Mutating a minibinder against PTS sugar transporter subunit IIA

The target was PTS sugar transporter subunit IIA from Alcaligenaceae.

Target sequence: MVRVVLVMHQPLGSAFAHCAGHVLGCEPDIVLMDITPADSPEDKVIQLQAILAEAPATLVLTDIFGATPFNIARKAVEATQAQGARAELVTGTNLCMIIKALTGPRDNLQELVELVRASGAKGIVSACCTT

Starting binder sequence: SIEGLYRIIRKLMDFLQNGIDIDEIERELGDEMPEELKDEFDEAIRRMREEARKAPNPGSEASRRAEKRILDDFIDELLKELAALV

Backbone model:
């Protein structure tokens, strides 16, 4: 089963998990790693690698591309892949993506990544007047 | 009910995530399915059986992927119904 991990600026990961729990009516099956300026990025990479090693496959979701949480996640995912384990990283996370990650098929990492990306894009709608 | 809809969604997610057994889905959820959703549920069951029948071998990867997409779409419809209530 694909594990879902949020690596984001504090308190964004925790806030997303709270909202997902409200929508789904249960505690979401999510591992959280909120990142702060006080954190050692190197220590967080090591911690995240340990988390990724506990599961046969992991989907890591980050907020903004290129920021510290992304760089921590990228390094941990790359190291995990180099050891032959399955992990993928998706950025720009919205709540639609998290809901899909929790409700979608979790027996195939690549398939879940495709559905999560599609759900995120589908959830972005311009609801303006067309007059 | 809202509680009933959550229970149905969680059971369907378990099948989607741990392995689809079409007959067991129909057996466990057929009587629990609200009348307003029963036509959609029956159509999802029919489509999954059709994909399973097309497979050259039982449990082919292509058939399992198609069945998963059908069930995932039905769960999305249930989530939309739930969102309208909360």
């Amino acid at each position: 089963m694909v594990r879902v991990v949020l690596v984001m600026h504090q308190p964004l990961g925790s806030a997303f998990a709270h909202c997902a729990g409200h929508v789904l009516g249960c505690e979401p099956d999510i591992v959280l790693m909120d990142i702060t300026p006080a954190d050692s990025p190197e220590d967080k990479v090591i911690q995240l690698q340990a988390i990724l090693a506990e599961a046969p496959a992991t989907l890591v979701l980050t907020d903004i591309f290129g920021a510290t949480p992304f760089n921590i996640a990228r390094k941990a995912v790359e190291a995990t892949q180099a050891q032959g384990a399955r992990a993928e990283l998706v950025t720009g996370t919205n709540l639609c993506m998290i809901i899909k990650a929790l409700t979608g098929p979790r027996d195939n990492l690549q398939e879940l990544v495709e559905l999560v990306r599609a759900s995120g894009a589908k959830g972005i709608v311009s609801a303006c007047c067309t007059t | 009910s809202i509680e009933g809809l959550y229970r149905i969604i969680r059971k369907l997610m378990d099948f989607l995530q741990n392995g689809i057994d079409i007959d067991e889905i129909e057996r466990e959820l057929g009587d629990e399915m609200p009348e307003e959703l029963k036509d959609e549920f029956d159509e999802a069951i029919r489509r999954m059986r059709e994909e399973a029948r097309k497979a050259p071998n039982p449990g082919s990867e292509a058939s399992r992927r198609a069945e998963k997409r059908i069930l995932d779409d039905f769960i999305d419809e249930l989530l939309k119904e739930l969102a309208a209530l909360v």

Every structure and outcome here was predicted by computation, and none has been tested in the laboratory.

1. We began with L16V/D72Y. In the starting binder, our first parent, Leu16 lay against target Gly104 and Pro105, while Asp72 formed a salt bridge with target Lys100. Our model estimated that the pair diminished binding, so the parent stayed. The variant could not be placed reliably on the target. Shortening the leucine or trading the acid for a bulky ring could each have been responsible.

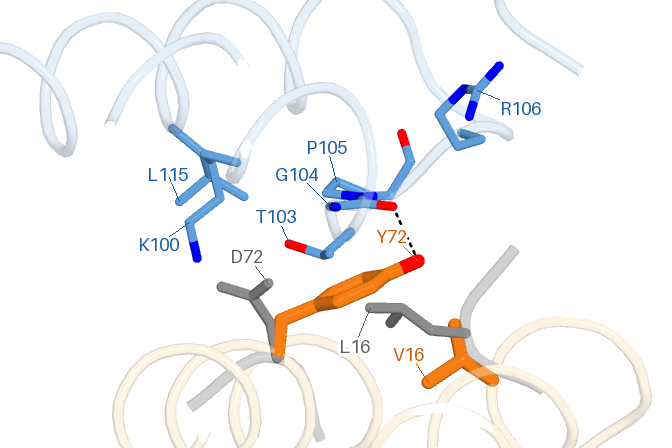
L16V/D72Y near target Lys100, Gly104 and Pro105, with old side chains in gray, new ones in orange and target residues in blue. Dashes in these pictures mark polar contacts in a single prediction; the text goes by what most predictions agree on, which may be fewer bonds.

2. Next came Y6Q, in the binder's first helix. Tyr6 hydrogen-bonded to the backbone of target His22 and rested on Leu24 and Gly25. The predicted verdict was strongly stabilizing for binding, and this design became the parent. Gln6 bonded to the backbones of both target His22 and Val23 while still touching Leu24. Binder Arg10 gained a bond to the target's Leu24 backbone, and binder Leu79 moved from target Thr103 to Ile99. A flexible hydrogen-bond donor probably suited this stretch of backbone better than a rigid ring.

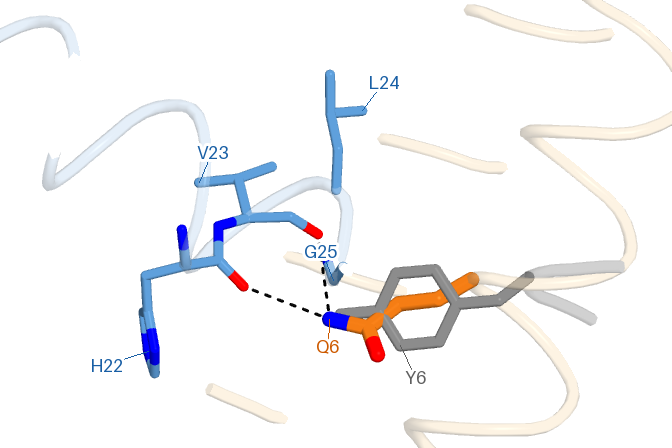
Y6Q beside target His22, Val23, Leu24 and Gly25.

3. Q6F/M13Q changed that glutamine together with binder Met13, which contacted target Leu24 and Thr103. Here the mutations lowered predicted binding sharply and were dropped. No dependable complex emerged. Phenylalanine has no side-chain donor to replace the glutamine's bonds, though making position 13 polar may also have hurt.

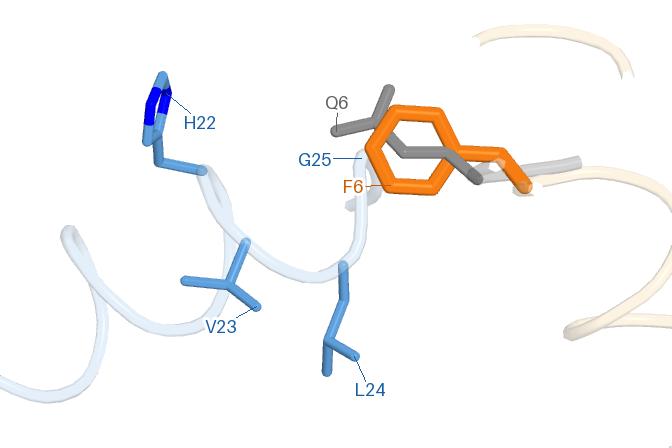
Q6F with target residues His22 through Gly25.

4. Q6R/K68R put arginine in place of both Gln6, bonded to target His22 and Val23, and Lys68, paired with target Asp107. The modeled complex suggested about the same binding as the parent, which was retained. Arg6 kept both backbone bonds, consistent with a preference for a long donor. Arg68 switched its salt bridge to target Glu111, and binder Arg10 lost its bond to target Gly25.

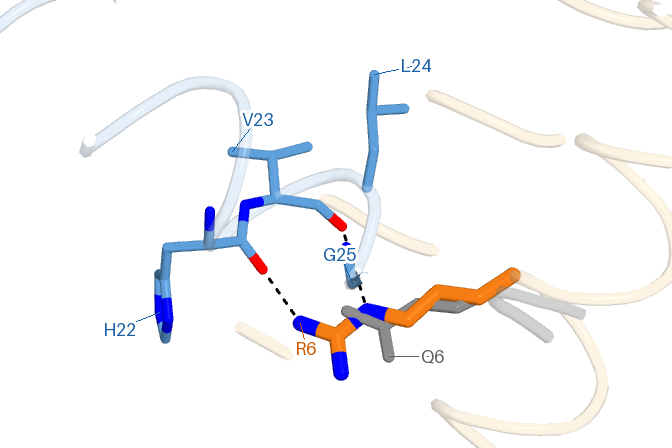
Q6R alongside target His22, Val23, Leu24 and Gly25.

5. Q6L/L16I/K68H altered three binder sites: Gln6 at the target's His22 and Val23 backbone, Leu16 on its Gly104 and Pro105, and Lys68 at its Asp107. The predicted direction for binding was steeply downward, and the parent stood. The binder's position was uncertain. Leucine's inability to donate side-chain hydrogen bonds offered one explanation, but the three effects could not be separated.

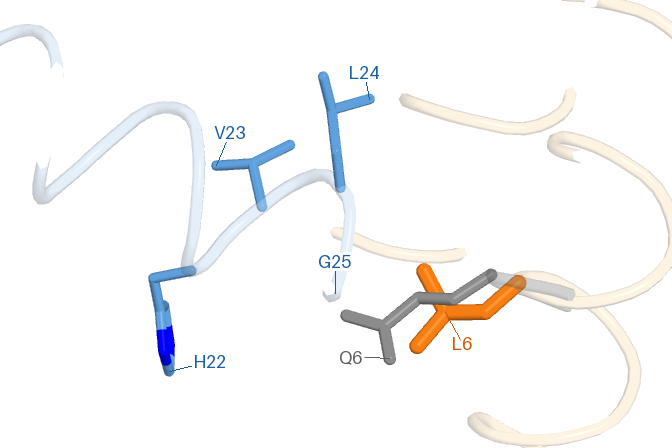
Q6L near the target segment from His22 to Gly25.

6. R10K/M13Q/Q17Y ran along the first helix. Arg10 bonded to the target backbone at Leu24 and Gly25, Gln17 did so at Leu102 and Gly104, and Met13 touched target Leu24 and Thr103. Our model estimated that the combination weakened binding, and it was set aside. Gln13 and Tyr17 found backbone bonds to target Leu102 and Met1, respectively, but Lys10 made no lasting contact and binder Gln6 lost its bond to target His22. The new bonds apparently did not repay the losses.

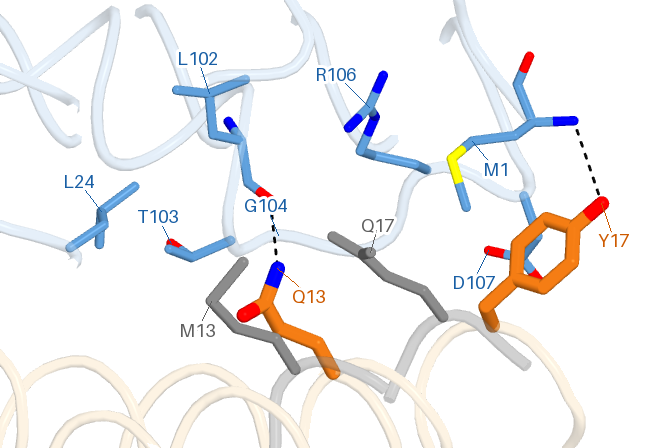
M13Q/Q17Y among target Met1, Leu102, Thr103, Arg106 and Asp107.

7. L79H was a single mutation in the binder's fourth helix, where Leu79 leaned on target Ile99. The computed verdict was severely destabilizing for binding, so leucine stayed. Although no trustworthy arrangement was available to inspect, a polar, rigid imidazole was probably a poor partner for that hydrocarbon side chain.

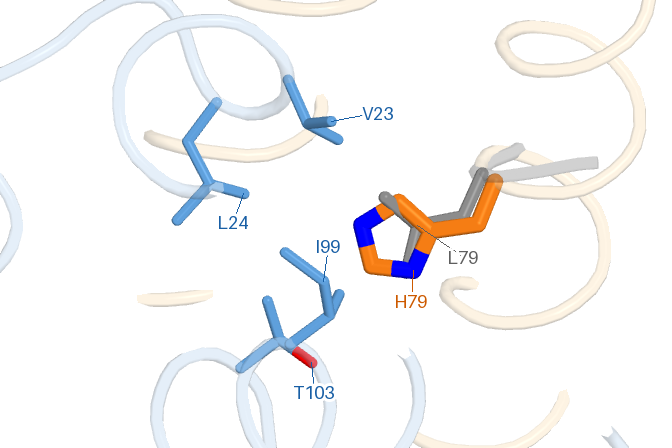
L79H facing target Val23, Leu24, Ile99 and Thr103.

8. L79M replaced the same leucine, next to target Ile99, with methionine. Here predicted binding held roughly steady, and the parent was unchanged. Met79 reached target Leu24 as well as Ile99. Together with the histidine result, this suggested that nonpolar character mattered more than the exact shape of leucine.

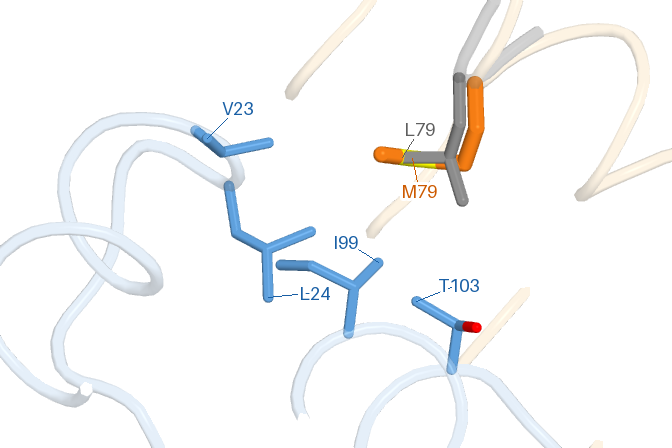
L79M with target Val23, Leu24, Ile99 and Thr103.

9. R10Q/L16A shortened Arg10, bonded to target Leu24 and Gly25, and Leu16, seated on target Gly104 and Pro105. The modeled complex suggested looser binding than the parent's, and neither mutation was kept. Gln10 preserved the backbone bonds, whereas Ala16 lost steady contact and binder Gln17 lost its bonds to target Leu102 and Gly104. That pattern pointed toward position 16, without excluding a cost from removing the arginine's charge.

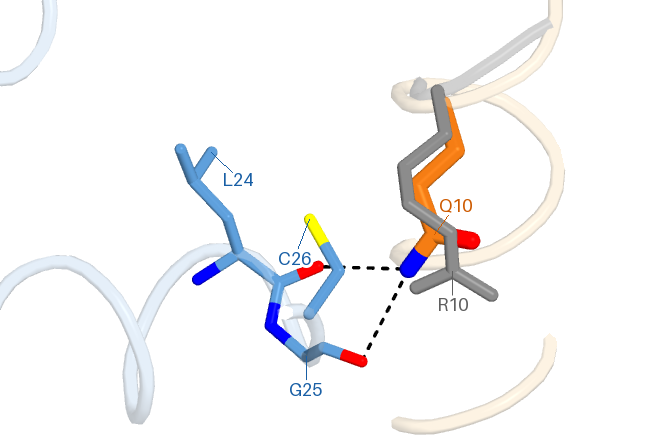
R10Q next to target Leu24, Gly25 and Cys26.

10. Q6L/D72R replaced the glutamine bonded to target His22 and Val23 and the aspartate paired with target Lys100. Predicted binding moved far downward, leaving the parent in place. The model settled on no reliable complex. Plausibly, the missing donor at position 6 was compounded by a positive charge facing the target's lysine.

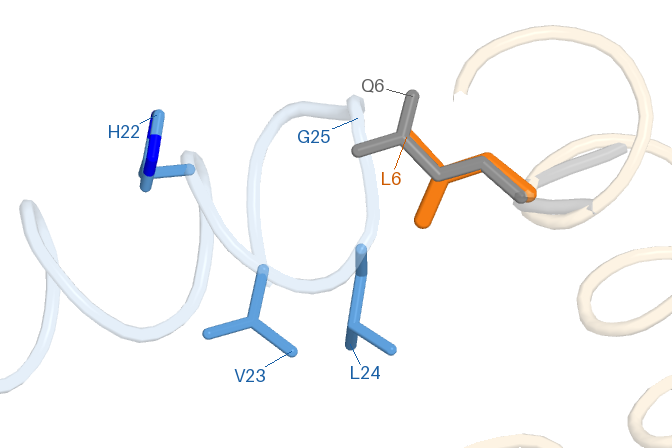
Q6L, overlaid on the parent's pose, beside target His22 through Gly25.

11. L16A/L79S trimmed two binder leucines, one on target Gly104 and Pro105, the other on target Ile99. Our model estimated that this greatly diminished binding, and the design was discarded. Ala16 had no stable partner, and Ser79 only grazed target Ile99 and Thr103. Binder Gln17 again lost its backbone bonds. New contacts from binder Val86 to target His22 and Val23 seemed insufficient to replace the nonpolar surface removed from both helices.

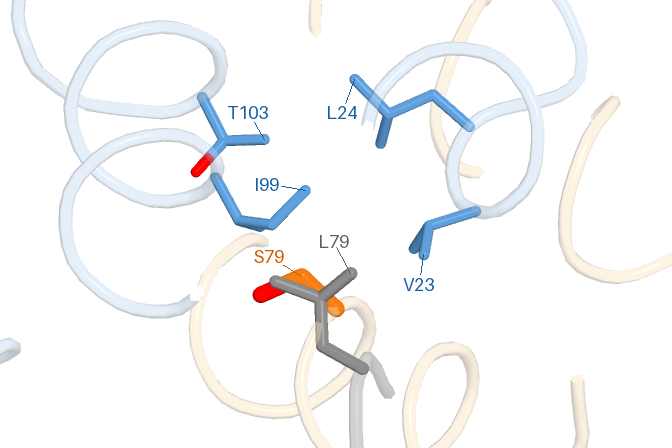
L79S opposite target Val23, Leu24, Ile99 and Thr103.

12. I2L/I9L exchanged two isoleucines for their isomer. Ile2 had no persistent target contact, and Ile9 just brushed target Leu24. The predicted verdict was stabilizing for binding, making this the new parent. Leu2 still had no steady partner, while Leu9 settled against target Thr103. Moving the branch point outward may have improved the fit. However, binder Gln17 gave up its backbone bonds and touched target Met1 instead, so the contacts explained the gain only partly.

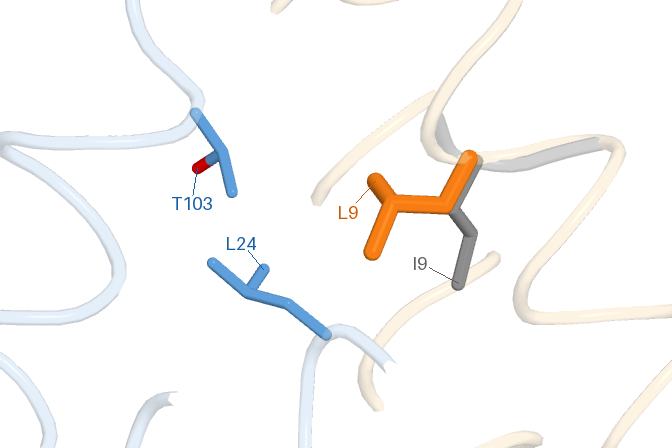
I9L near target Leu24 and Thr103.

13. L9K/D76N/V86F changed Leu9 on target Thr103, Asp76 in a salt bridge with target Lys100, and the terminal Val86, lightly touching target His22. Here expected binding fell steeply, and the parent remained. No convincing placement was found. Burying a lysine, neutralizing the acid or enlarging the last residue could all have contributed.

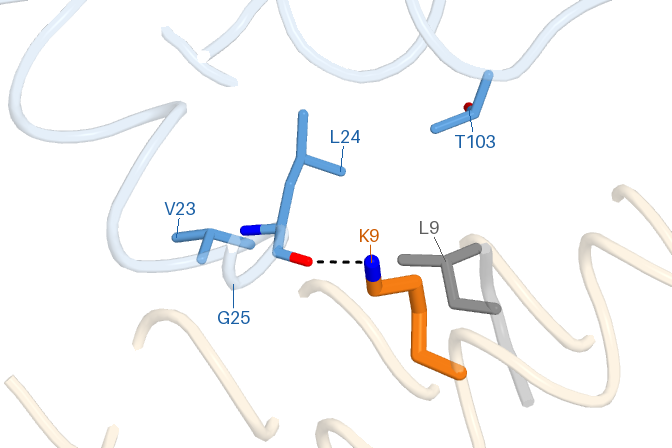
L9K with target Val23, Leu24, Gly25 and Thr103.

14. I75E introduced an acid where binder Ile75 made marginal contact with target Thr103. The modeled complex suggested that this loosened binding, so isoleucine was retained. Yet Glu75 formed a salt bridge with target Lys100 and a hydrogen bond with Thr103, and binder Gln17 recovered its backbone bonds. These contacts did not explain the decline. Perhaps stripping water from the carboxylate cost more than its new partners returned.

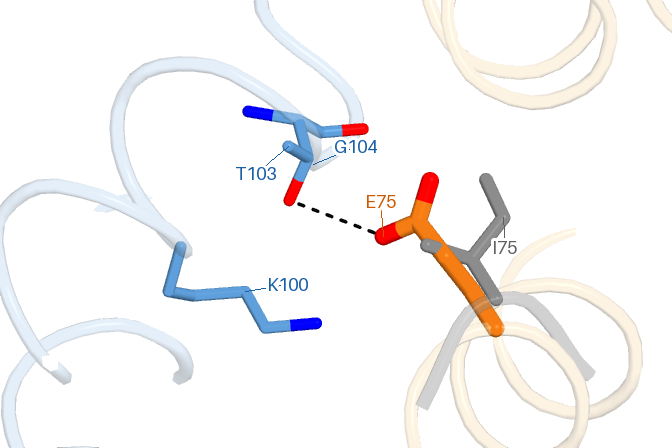
I75E beside target Lys100, Thr103 and Gly104.

15. L9F/L82F placed aromatic rings where Leu9 met target Thr103 and Leu82 met target Val23. The computed direction for binding was sharply downward, and both leucines stayed. Without a reliable structure, crowding was only a guess: either site might have had too little room for a broad, rigid ring.

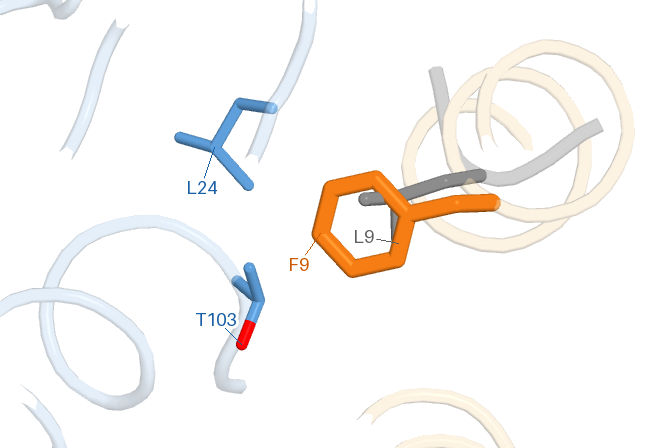
L9F alongside target Leu24 and Thr103.

16. Q6S/R10Y replaced both binder side chains that hydrogen-bonded to the target backbone from His22 to Gly25. Our model estimated a large loss of binding, and the parent was kept. Ser6 scarcely reached target Leu24, while Tyr10 retained only the contact with target Cys26. Neither bonded to the backbone, suggesting that a donor group also needed suitable reach and geometry.

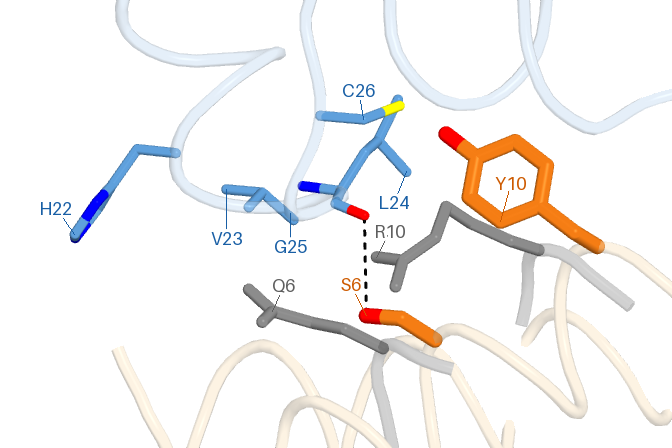
Q6S/R10Y along target residues His22 through Cys26.

17. M13E/R65Q/L82R changed Met13 on target Thr103, Arg65 paired with target Glu111, and Leu82 against target Val23. The predicted verdict was heavily destabilizing for binding, and none was carried forward. The binding arrangement was unresolved. Putting charges at two nonpolar contacts while removing one from a salt bridge offered several likely causes.

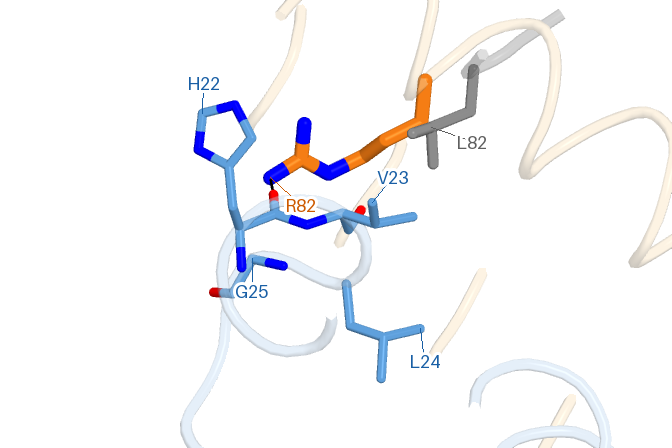
L82R near target His22, Val23, Leu24 and Gly25.

18. L16N/D76G replaced the leucine touching target Gly104 and an aspartate paired with target Lys100. Here the mutations lowered predicted binding, so the parent stood. Asn16 bonded to the backbone of target Thr103, but Gly76 had no lasting contact. The lost salt bridge, reduced nonpolar contact or glycine's tendency to loosen helices may have outweighed that bond.

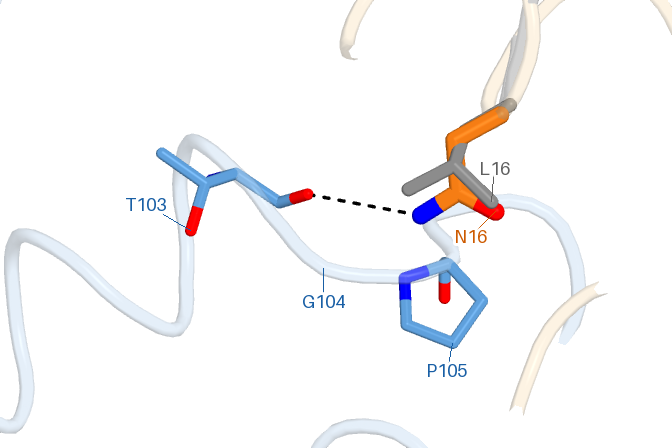
L16N with target Thr103, Gly104 and Pro105.

19. M13V/K68I/D72N changed Met13 on target Thr103, along with Lys68 and Asp72, which formed salt bridges with target Asp107 and Lys100, respectively. The modeled complex suggested tighter binding, and this design became the parent. Val13 stayed on target Thr103, Ile68 rested against target Pro105, and Asn72 held target Lys100 through a hydrogen bond. Binder Gln17 regained its bonds to target Leu102 and Gly104. A closer fit around this target loop may have helped, although no mutation was tested alone.

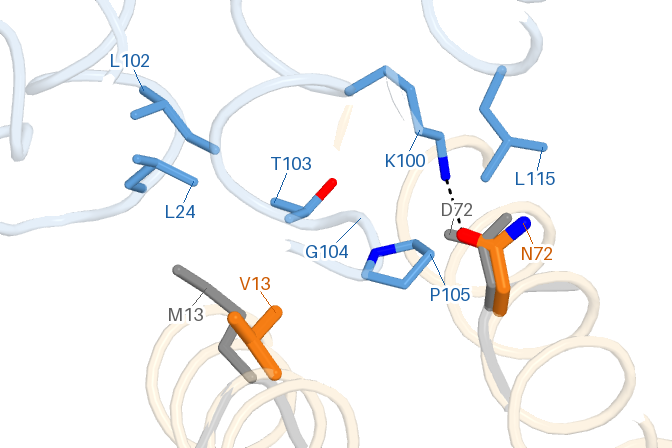
M13V/D72N among target Lys100, Leu102, Thr103, Gly104 and Pro105.

That last design was the best overall. It carried I2L/Y6Q/I9L/M13V/K68I/D72N and was predicted to bind far better than the start, with a confidently modeled interface.

Final binder sequence: SLEGLQRILRKLVDFLQNGIDIDEIERELGDEMPEELKDEFDEAIRRMREEARKAPNPGSEASRRAEIRILNDFIDELLKELAALV

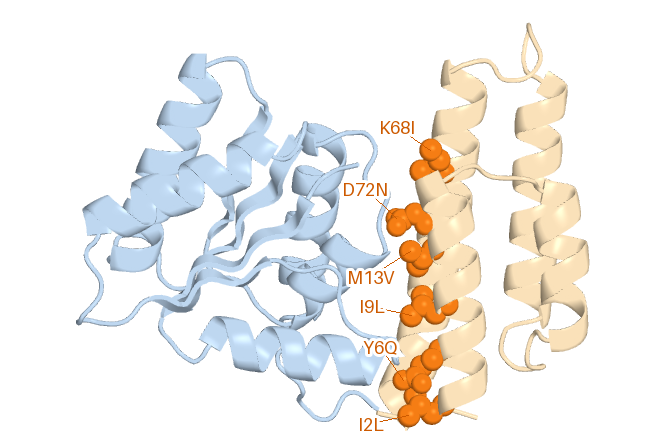
The whole final complex, with the target in pale blue, the binder in pale orange and side chains that differ from the start as orange spheres.

So what did this target want from a binder? On the first helix, the predictions favored long, flexible hydrogen-bond donors facing the target's backbone. Glutamine or arginine at position 6 served target His22 and Val23, Arg10 served target Leu24 and Gly25, and Gln17, less consistently, served target Leu102 and Gly104.

They also favored medium-sized nonpolar side chains: Val13 on target Thr103, Leu16 and Ile68 around target Pro105, leucine or methionine at 79 on target Ile99, and Leu82 and Val86 by target Val23. Binder Leu2 and Leu9 arrived together in a predicted improvement, though neither was among the final contacts. Complementary charges remained, with binder Asp76 at target Lys100 and binder Arg64 and Arg65 at the target's acidic Asp107 and Glu111 patch, while a neutral amide sufficed at binder position 72.

The predictions disfavored histidine at binder position 79 and glutamate at 75, each tested alone. With less certainty, because the mutations came in groups, they disfavored short or nonpolar residues at 6, replacing Leu16, removing the acid at 76, charges at 9, 13 or 82, and aromatic rings at 9 or 82.